# Side-chain swaps in a minibinder against PhnG

The target is PhnG from Rhodobacterales, a protein of the C-P lyase system that bacteria use to break down phosphonates.

The site includes an exposed strand edge (M46 to T52), neighboring strands bearing R67, R76, Y78, V80 and L82, a helix bearing L12, A16 and R17, and a loop bearing R57, F58 and F60. The 63-residue binder starts with its first strand paired along that edge, followed by a long loop and two helices.

Target sequence: MAGADQDRAEWLGLLARADAAHLAGLWSRHGVTHTHRLLAGPETGMIRLTTTAGTTRFQFGEATCTRCVVELNGLRGYAVQLGSDLAKAEASACLDALLQSAPGLRAEILDPIRATLATERAEREQIVAATAVRFYTTRTSRDKCASR

Starting binder: QKRRFVLETKFPSKNRPEDDNPLALAQAVVQLAEDGDEELQEIVKALSALPPSSKNGKYDFEV

The predicted pose of the binder on its target:
């Protein structure tokens, strides 16, 4: 249970962060023999996270969010991602269902996404190190700041 | 330190409980804070562990 949820949590994160054209290619290549049914969306709406304590190091309000739920091979696939890209959400939901139903495809689908995102992260870290661009809203009052 | 959070979604179509997936919803939170700090990761972990909401995509939880 926990291991399967961790694997799925990881690939849901990879799919949400992946480039739309990259996902479209992966879905086109690996999904050609599959049909799916739309259960919800793809549709754009809003997501909001708030805290009742009022002050936190992490703050955000509302953001545009797109979701899609599909059925493929008797399994539900889900996508929820920031922005308004309907096609990406549908492809992501389809890949989520495919990754559940076809474990043998996980490496072929996920490893290229992991590699691309790792490259992008490394490039971003170089920029951050050069400019020290970190987003802080308020000072954290605890040892986190002291233990670098 | 315990903080109470509320996550809400609003979409044109009505949600059924089976249309919710807390793991997928947590990904939208992750996207808001690239390189999330420790508190954000705890928020995502707590949200990911919740059952699907019968309250039309609303989650009230502690971290």
């Amino acid at each position: 249970m926990a291991g399967a949820d961790q694997d799925r949590a990881e690939w849901l994160g990879l799919l949400a962060r992946a480039d739309a054209a990259h996902l479209a290619g992966l879905w086109s290549r690996h999904g050609v023999t599959h049909t799916h049914r739309l259960l919800a969306g793809p549709e754009t709406g809003m997501i909001r996270l708030t805290t009742t304590a009022g002050t936190t190091r992490f703050q955000f309000g509302e953001a545009t969010c797109t979701r899609c739920v599909v059925e493929l091979n008797g399994l539900r696939g889900y996508a929820v991602q920031l922005g308004s890209d309907l096609a990406k959400a549908e492809a992501s939901a389809c890949l989520d269902a495919l990754l559940q139903s076809a474990p043998g495809l996980r490496a072929e689908i996920l490893d290229p996404i992991r590699a691309t995102l790792a490259t992008e992260r490394a490039e971003r870290e170089q920029i951050v190190a050069a400019t020290a661009v970190r987003f802080y809203t308020t000072r954290t009052s605890r040892d986190k700041c002291a233990s670098r | 330190q315990k903080r109470r959070f509320v996550l809400e979604t609003k979409f044109p179509s009505k949600n059924r409980p089976e249309d919710d997936n807390p793991l997928a919803l947590a990904q939208a939170v992750v996207q808001l804070a690239e390189d999330g700090d420790e508190e954000l990761q705890e928020i995502v972990k707590a949200l990911s562990a919740l059952p699907p909401s019968s309250k039309n995509g609303k989650y009230d939880f502690e971290v």

Every structure and effect described here comes from a computer prediction, with nothing measured. Swaps are always in the binder, and each variant is compared with the running best, initially the starting design.

## K10→R/L25→I

Binder K10 pairs its backbone with target M46, while L25 rests on target V80. Predicted binding is unchanged, so neither swap is kept. R10 preserves the backbone bond, which needs no particular side chain, though its charge sits near the target's positive R48. I25 only grazes target I47 and V80.

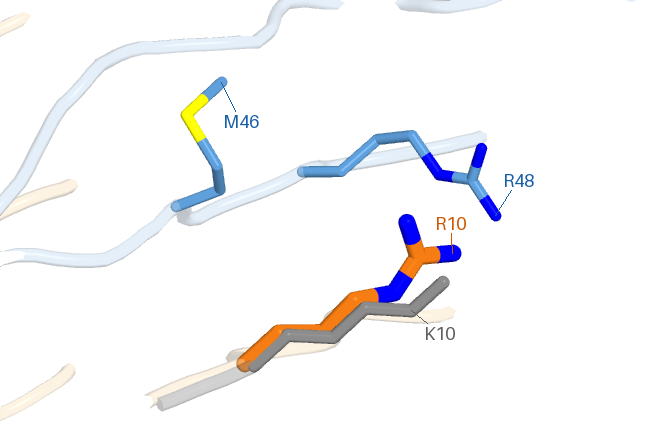
K10→R beside target M46 and R48, with the old side chain gray, the new one orange and target residues blue. In every panel, a dashed line is a polar contact in that particular model; some don't hold up in repeat predictions, and the text doesn't count them.

## N21→G/L32→M

N21 lies against target Y78, and L32 against target L82. The variant ranks about level and is set aside. G21 gives up the tyrosine contact, while M32 keeps L82 and reaches target G61. The changes may offset each other, or both may be minor.

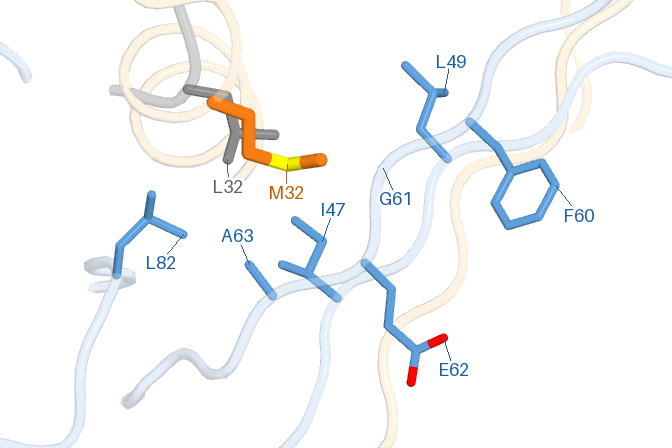
L32→M among target I47, L49, G61 and L82.

## D19→L/V30→L

D19, in the long loop, forms a salt bridge with target R76, and V30, in the first helix, brushes target R17. This pair outperforms the start in silico and becomes the running best. L19 now contacts target L39 and A40, and L30 leans on R17. Covering nonpolar surface plausibly repays the loss of an exposed salt bridge, though either swap could be responsible.

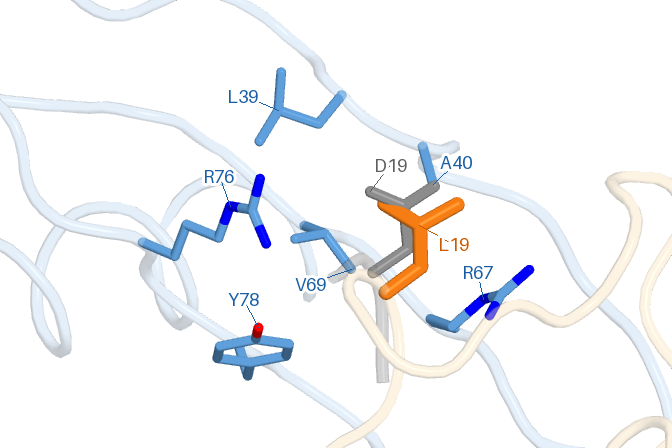
D19→L with target L39, A40, V69 and R76.

## N21→L/E39→D

N21 contacts target Y78, whereas E39, in the second helix, hardly reaches target F60. Predicted binding stays about the same, and the running best stands. Leucine takes over the Y78 contact, and the shorter D39 finds no stable partner. Extra hydrophobicity at 21 brings no evident benefit.

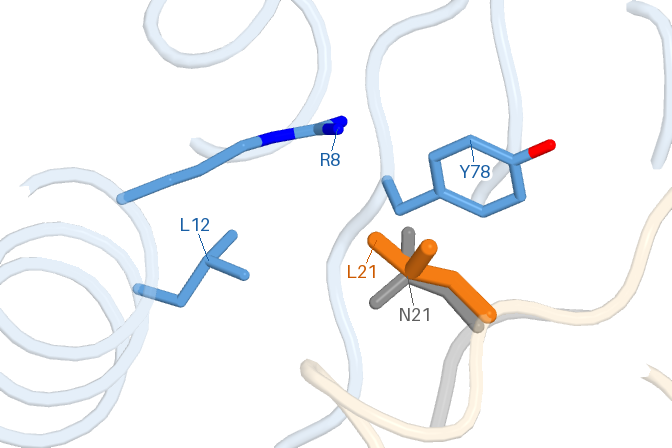
N21→L near target R8, L12 and Y78.

## P12→K/E34→A

P12 sits against target E43, and E34 has no consistent partner. The swaps are expected to make little difference and are dropped. K12 hydrogen-bonds to E43 through its backbone, without forming the salt bridge its charge might suggest. A34 remains unengaged.

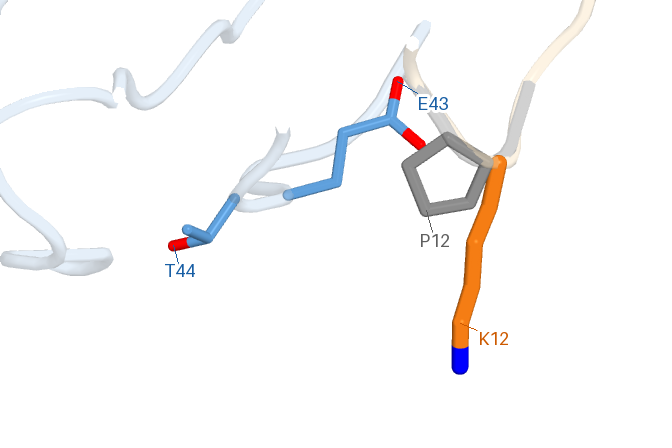
P12→K next to target E43 and T44.

## L23→F/L25→D

These first-helix leucines touch target A9 and V80, respectively. The variant is predicted to bind more weakly and is discarded. F23 shifts to target L12, and D25 only skims I47 and V80. Aspartate is the likelier culprit, since a charge is costly to bury beside nonpolar residues, and isoleucine was tolerated there.

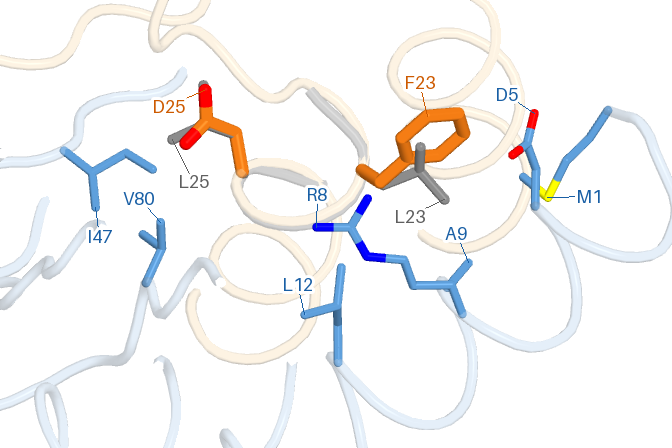
L23→F/L25→D with target A9, L12, I47 and V80.

## L23→K/L32→I

L23 meets target A9, and L32 meets target L82. Predicted binding is improved, making this the running best. K23 lies against target D5, a compatible charge, although no salt bridge appears. I32 adds target I47 and A63 to its L82 contact. Either could explain the gain, which comes even as L30 loses touch with target R17.

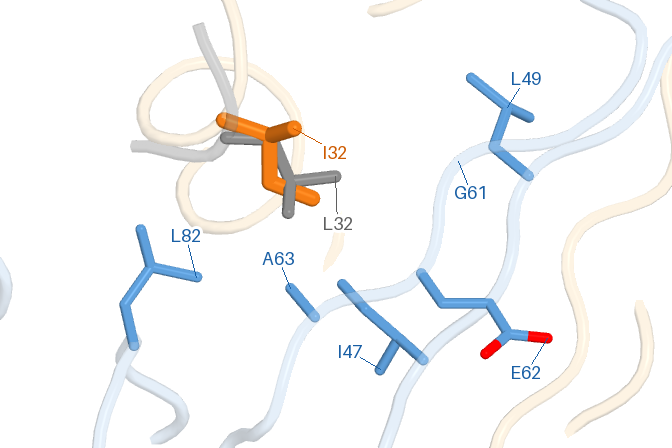
L32→I among target I47, A63 and L82.

## Q31→E/I32→W

Q31 hydrogen-bonds to the backbone of target A16 and touches A16, R17 and L82. I32 nestles among target I47, A63 and L82. The variant underperforms in silico and is not kept. E31 retains only L82, probably because a carboxylate cannot donate a hydrogen bond as glutamine's amide does. W32 spreads across target L49 and F60 to A63 but leaves I47 and L82, so its wider reach may be a poorer fit.

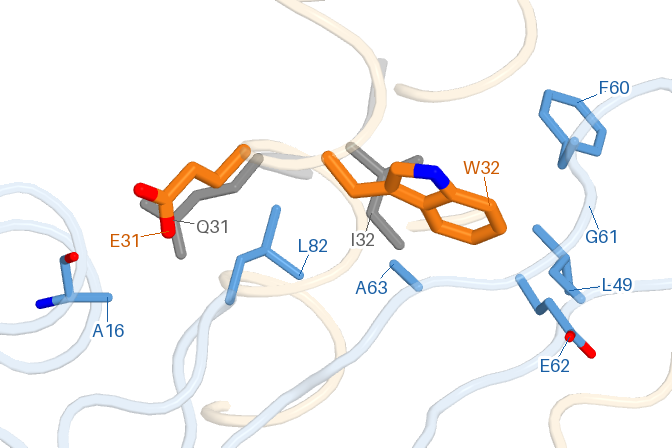
Q31→E/I32→W with target A16, L49, F60, A63 and L82.

## N15→W/D37→L

N15 hydrogen-bonds to target R67, while D37 has no steady partner in the running best. The pair ranks far lower and is rejected. Neither new side chain finds a lasting contact, and binder S13 also loses its backbone bond to R67. Disrupting this polar network may contribute, as may exposing two greasy residues, but the contacts don't fully explain so large a drop.

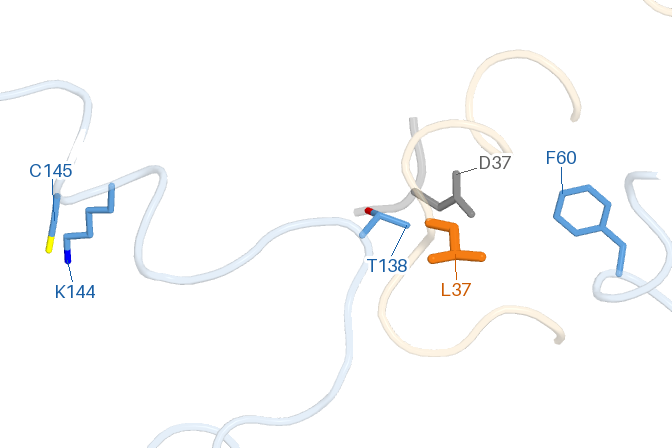
D37→L with target F60, T138, K144 and C145.

## N21→I/A28→S

N21 touches target Y78, and A28 faces target V80. These swaps are expected to hurt badly, so both are dropped. I21 keeps Y78, and S28 gains a hydrogen bond to the V80 backbone. Since position 21 tolerated glycine and leucine, suspicion falls on a hydroxyl entering a snug nonpolar spot, although isoleucine's branching could also strain the loop.

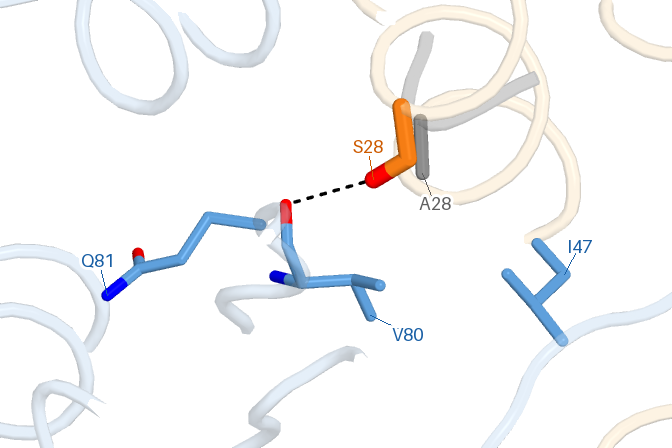
A28→S beside target I47, V80 and Q81.

## Q27→A/I32→M

Q27 touches target L12 and G13 and hydrogen-bonds to R17. I32 contacts target I47, A63 and L82. The variant is predicted to bind more tightly and takes over as the running best. Yet A27 keeps only L12, and M32 only L82, while binder R3 gains contacts with target G54 and T55. A smaller residue at 27 may let the binder settle better. Methionine brought no gain in its earlier pairing, but neither swap is tested alone.

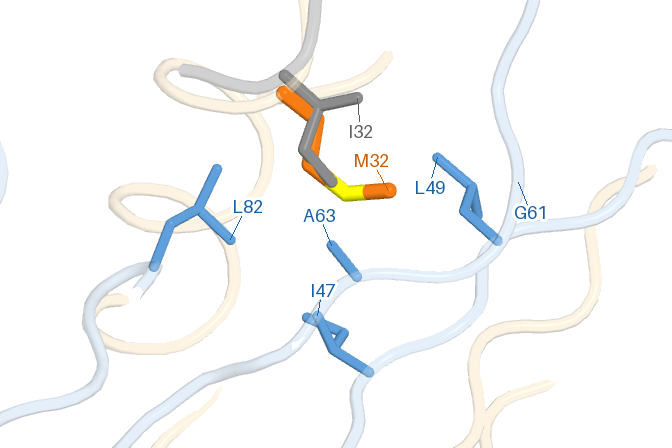
I32→M among target I47, L49, A63 and L82.

## K14→P/D35→E

K14 scarcely reaches target R67, and D35 forms a salt bridge with target R57. The ranking hardly moves, and the running best stays. P14 accepts a backbone hydrogen bond from R67, while E35 switches to target R17, R121 and R124. Such exposed salt bridges may be worth little because water competes for the charges.

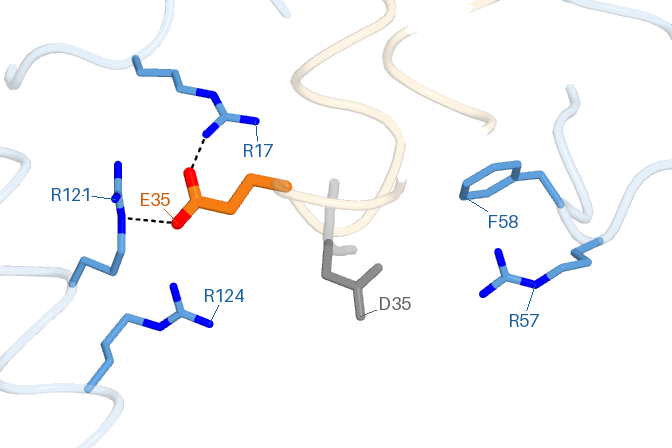
D35→E with target R17, R57, R121 and R124.

## K10→R/E34→D

K10 is backbone-paired with target M46, and E34 still lacks a regular partner. Predicted binding is again unchanged, so neither is carried forward. R10 keeps the pairing, and D34 makes only glancing contact with target R17 and R124. Both swaps preserve charge, which fits the flat result.

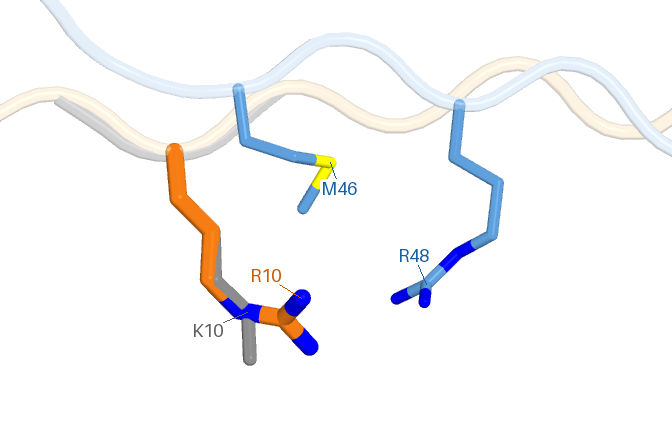
K10→R alongside target M46 and R48.

## A24→V/Q31→K

A24 rests on target V80. Q31 now hydrogen-bonds to the backbones of target A16 and L82 and also touches Q81. The variant ranks lower and is left behind. V24 adds target L12, Y78 and A79, but K31 loses both hydrogen bonds and lies against L82 and the positive R17. Binder R3 and R4 lose contacts too. Both replacements of Q31 accompany a decline, suggesting its amide matters, though valine could also crowd the interface.

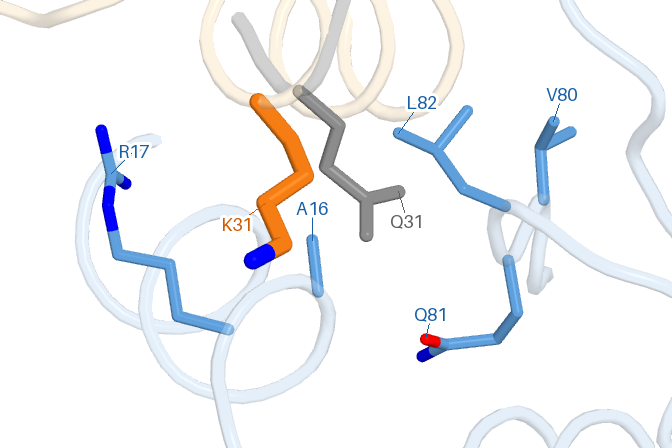
Q31→K with target A16, R17, Q81 and L82.

## F5→Q/L7→G

On the binder's first strand, F5 covers target L49, T51 and F60, and L7 covers I47 and L49. Predicted binding is sharply reduced, and the variant is discarded. No reliable pose emerges, so new contacts cannot be assigned. The swaps probably strip away the strand's hydrophobic support, and glycine is also a poor strand former.

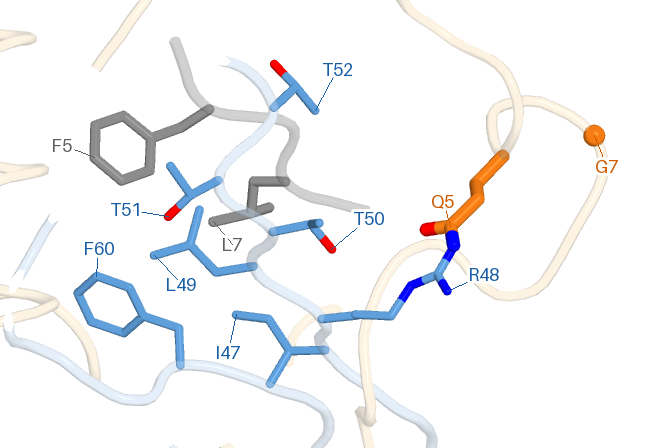
F5→Q/L7→G laid onto the earlier design's pose, with target I47, L49, T51 and F60.

## F5→L/F11→L

F5 contacts target L49, T51 and F60, while F11, just past the strand, lies against target E43, G45, C65 and R67. This variant underperforms by a wide margin in silico and is not adopted. The model cannot place it with confidence. Leucine is still hydrophobic, so a ring's size and flatness seem to matter in at least one position.

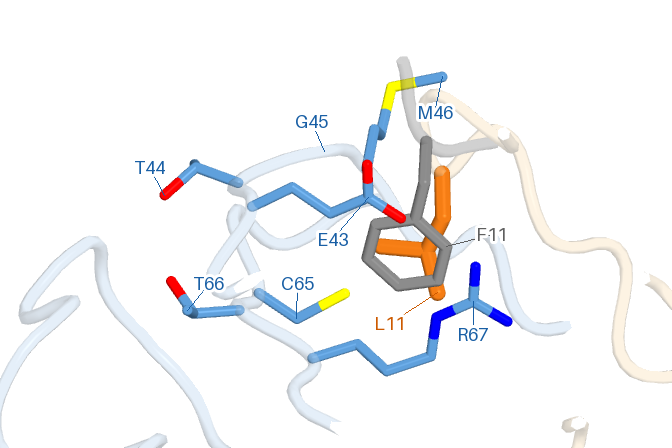
F11→L with target E43, G45, C65 and R67.

## F11→E/A24→Y

F11 occupies the patch around target G45 and C65, and A24 sits close against target V80. The variant ranks much lower, leaving the running best in place. Its pose is too uncertain to read. Glutamate would put a negative charge near target E43 where a ring had been, and tyrosine may be too bulky for position 24. Either could suffice.

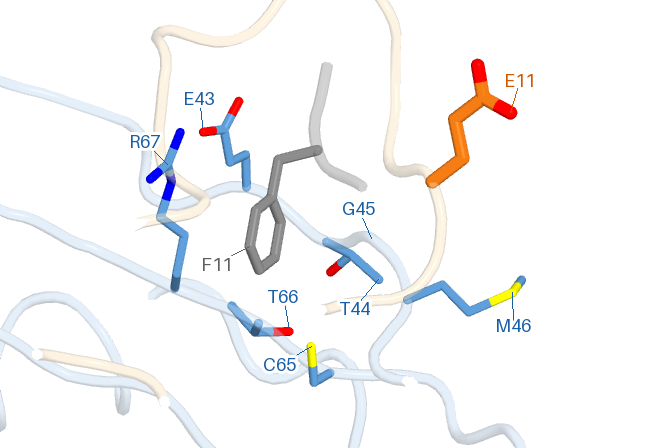
F11→E laid onto the earlier design's pose, with target E43, G45, C65 and R67.

## The overall best

The Q27→A/I32→M variant is the overall best, carrying D19→L/L23→K/Q27→A/V30→L/L32→M relative to the start. It ranks far higher than the starting design, with a confidently predicted interface.

Final binder: QKRRFVLETKFPSKNRPELDNPKALAAAVLQMAEDGDEELQEIVKALSALPPSSKNGKYDFEV

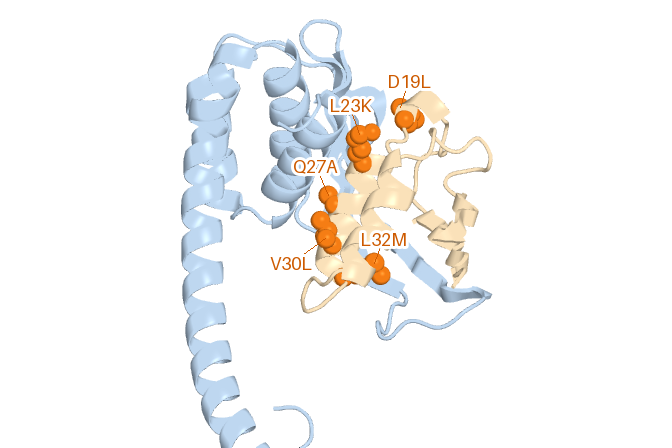
The final complex, with the target pale blue, the binder pale orange and side chains that differ from the start as orange spheres.

## What this target wants from a binder

The predictions favor a strand whose binder residues 4, 6, 8 and 10 pair with the target's M46 to A53 edge, with E8 meeting target R48. Hydrophobic side chains support it: aromatic F5 and aliphatic L7 over the target's I47/L49 surface, and aromatic F11 by target G45 and C65.

In the binder's loop, they favor polar S13 and N15 toward target E43 and R67, and leucine at 19 toward target L39, A40 and V69. In the first helix, they favor alanines at 24, 27 and 28, a nonpolar residue at 25, lysine at 23 near target D5, glutamine at 31 for backbone hydrogen bonds, and a medium-sized hydrophobe at 32 against target L82.

Changes to avoid, judging by the predictions, include removing the phenylalanines, placing charge at 25 or 31, putting polar or bulky groups against target V80, and using tryptophan at 15 or 32. Extra salt bridges at the rim show no computed benefit. Because every variant combines swaps, these preferences for individual positions remain inferences.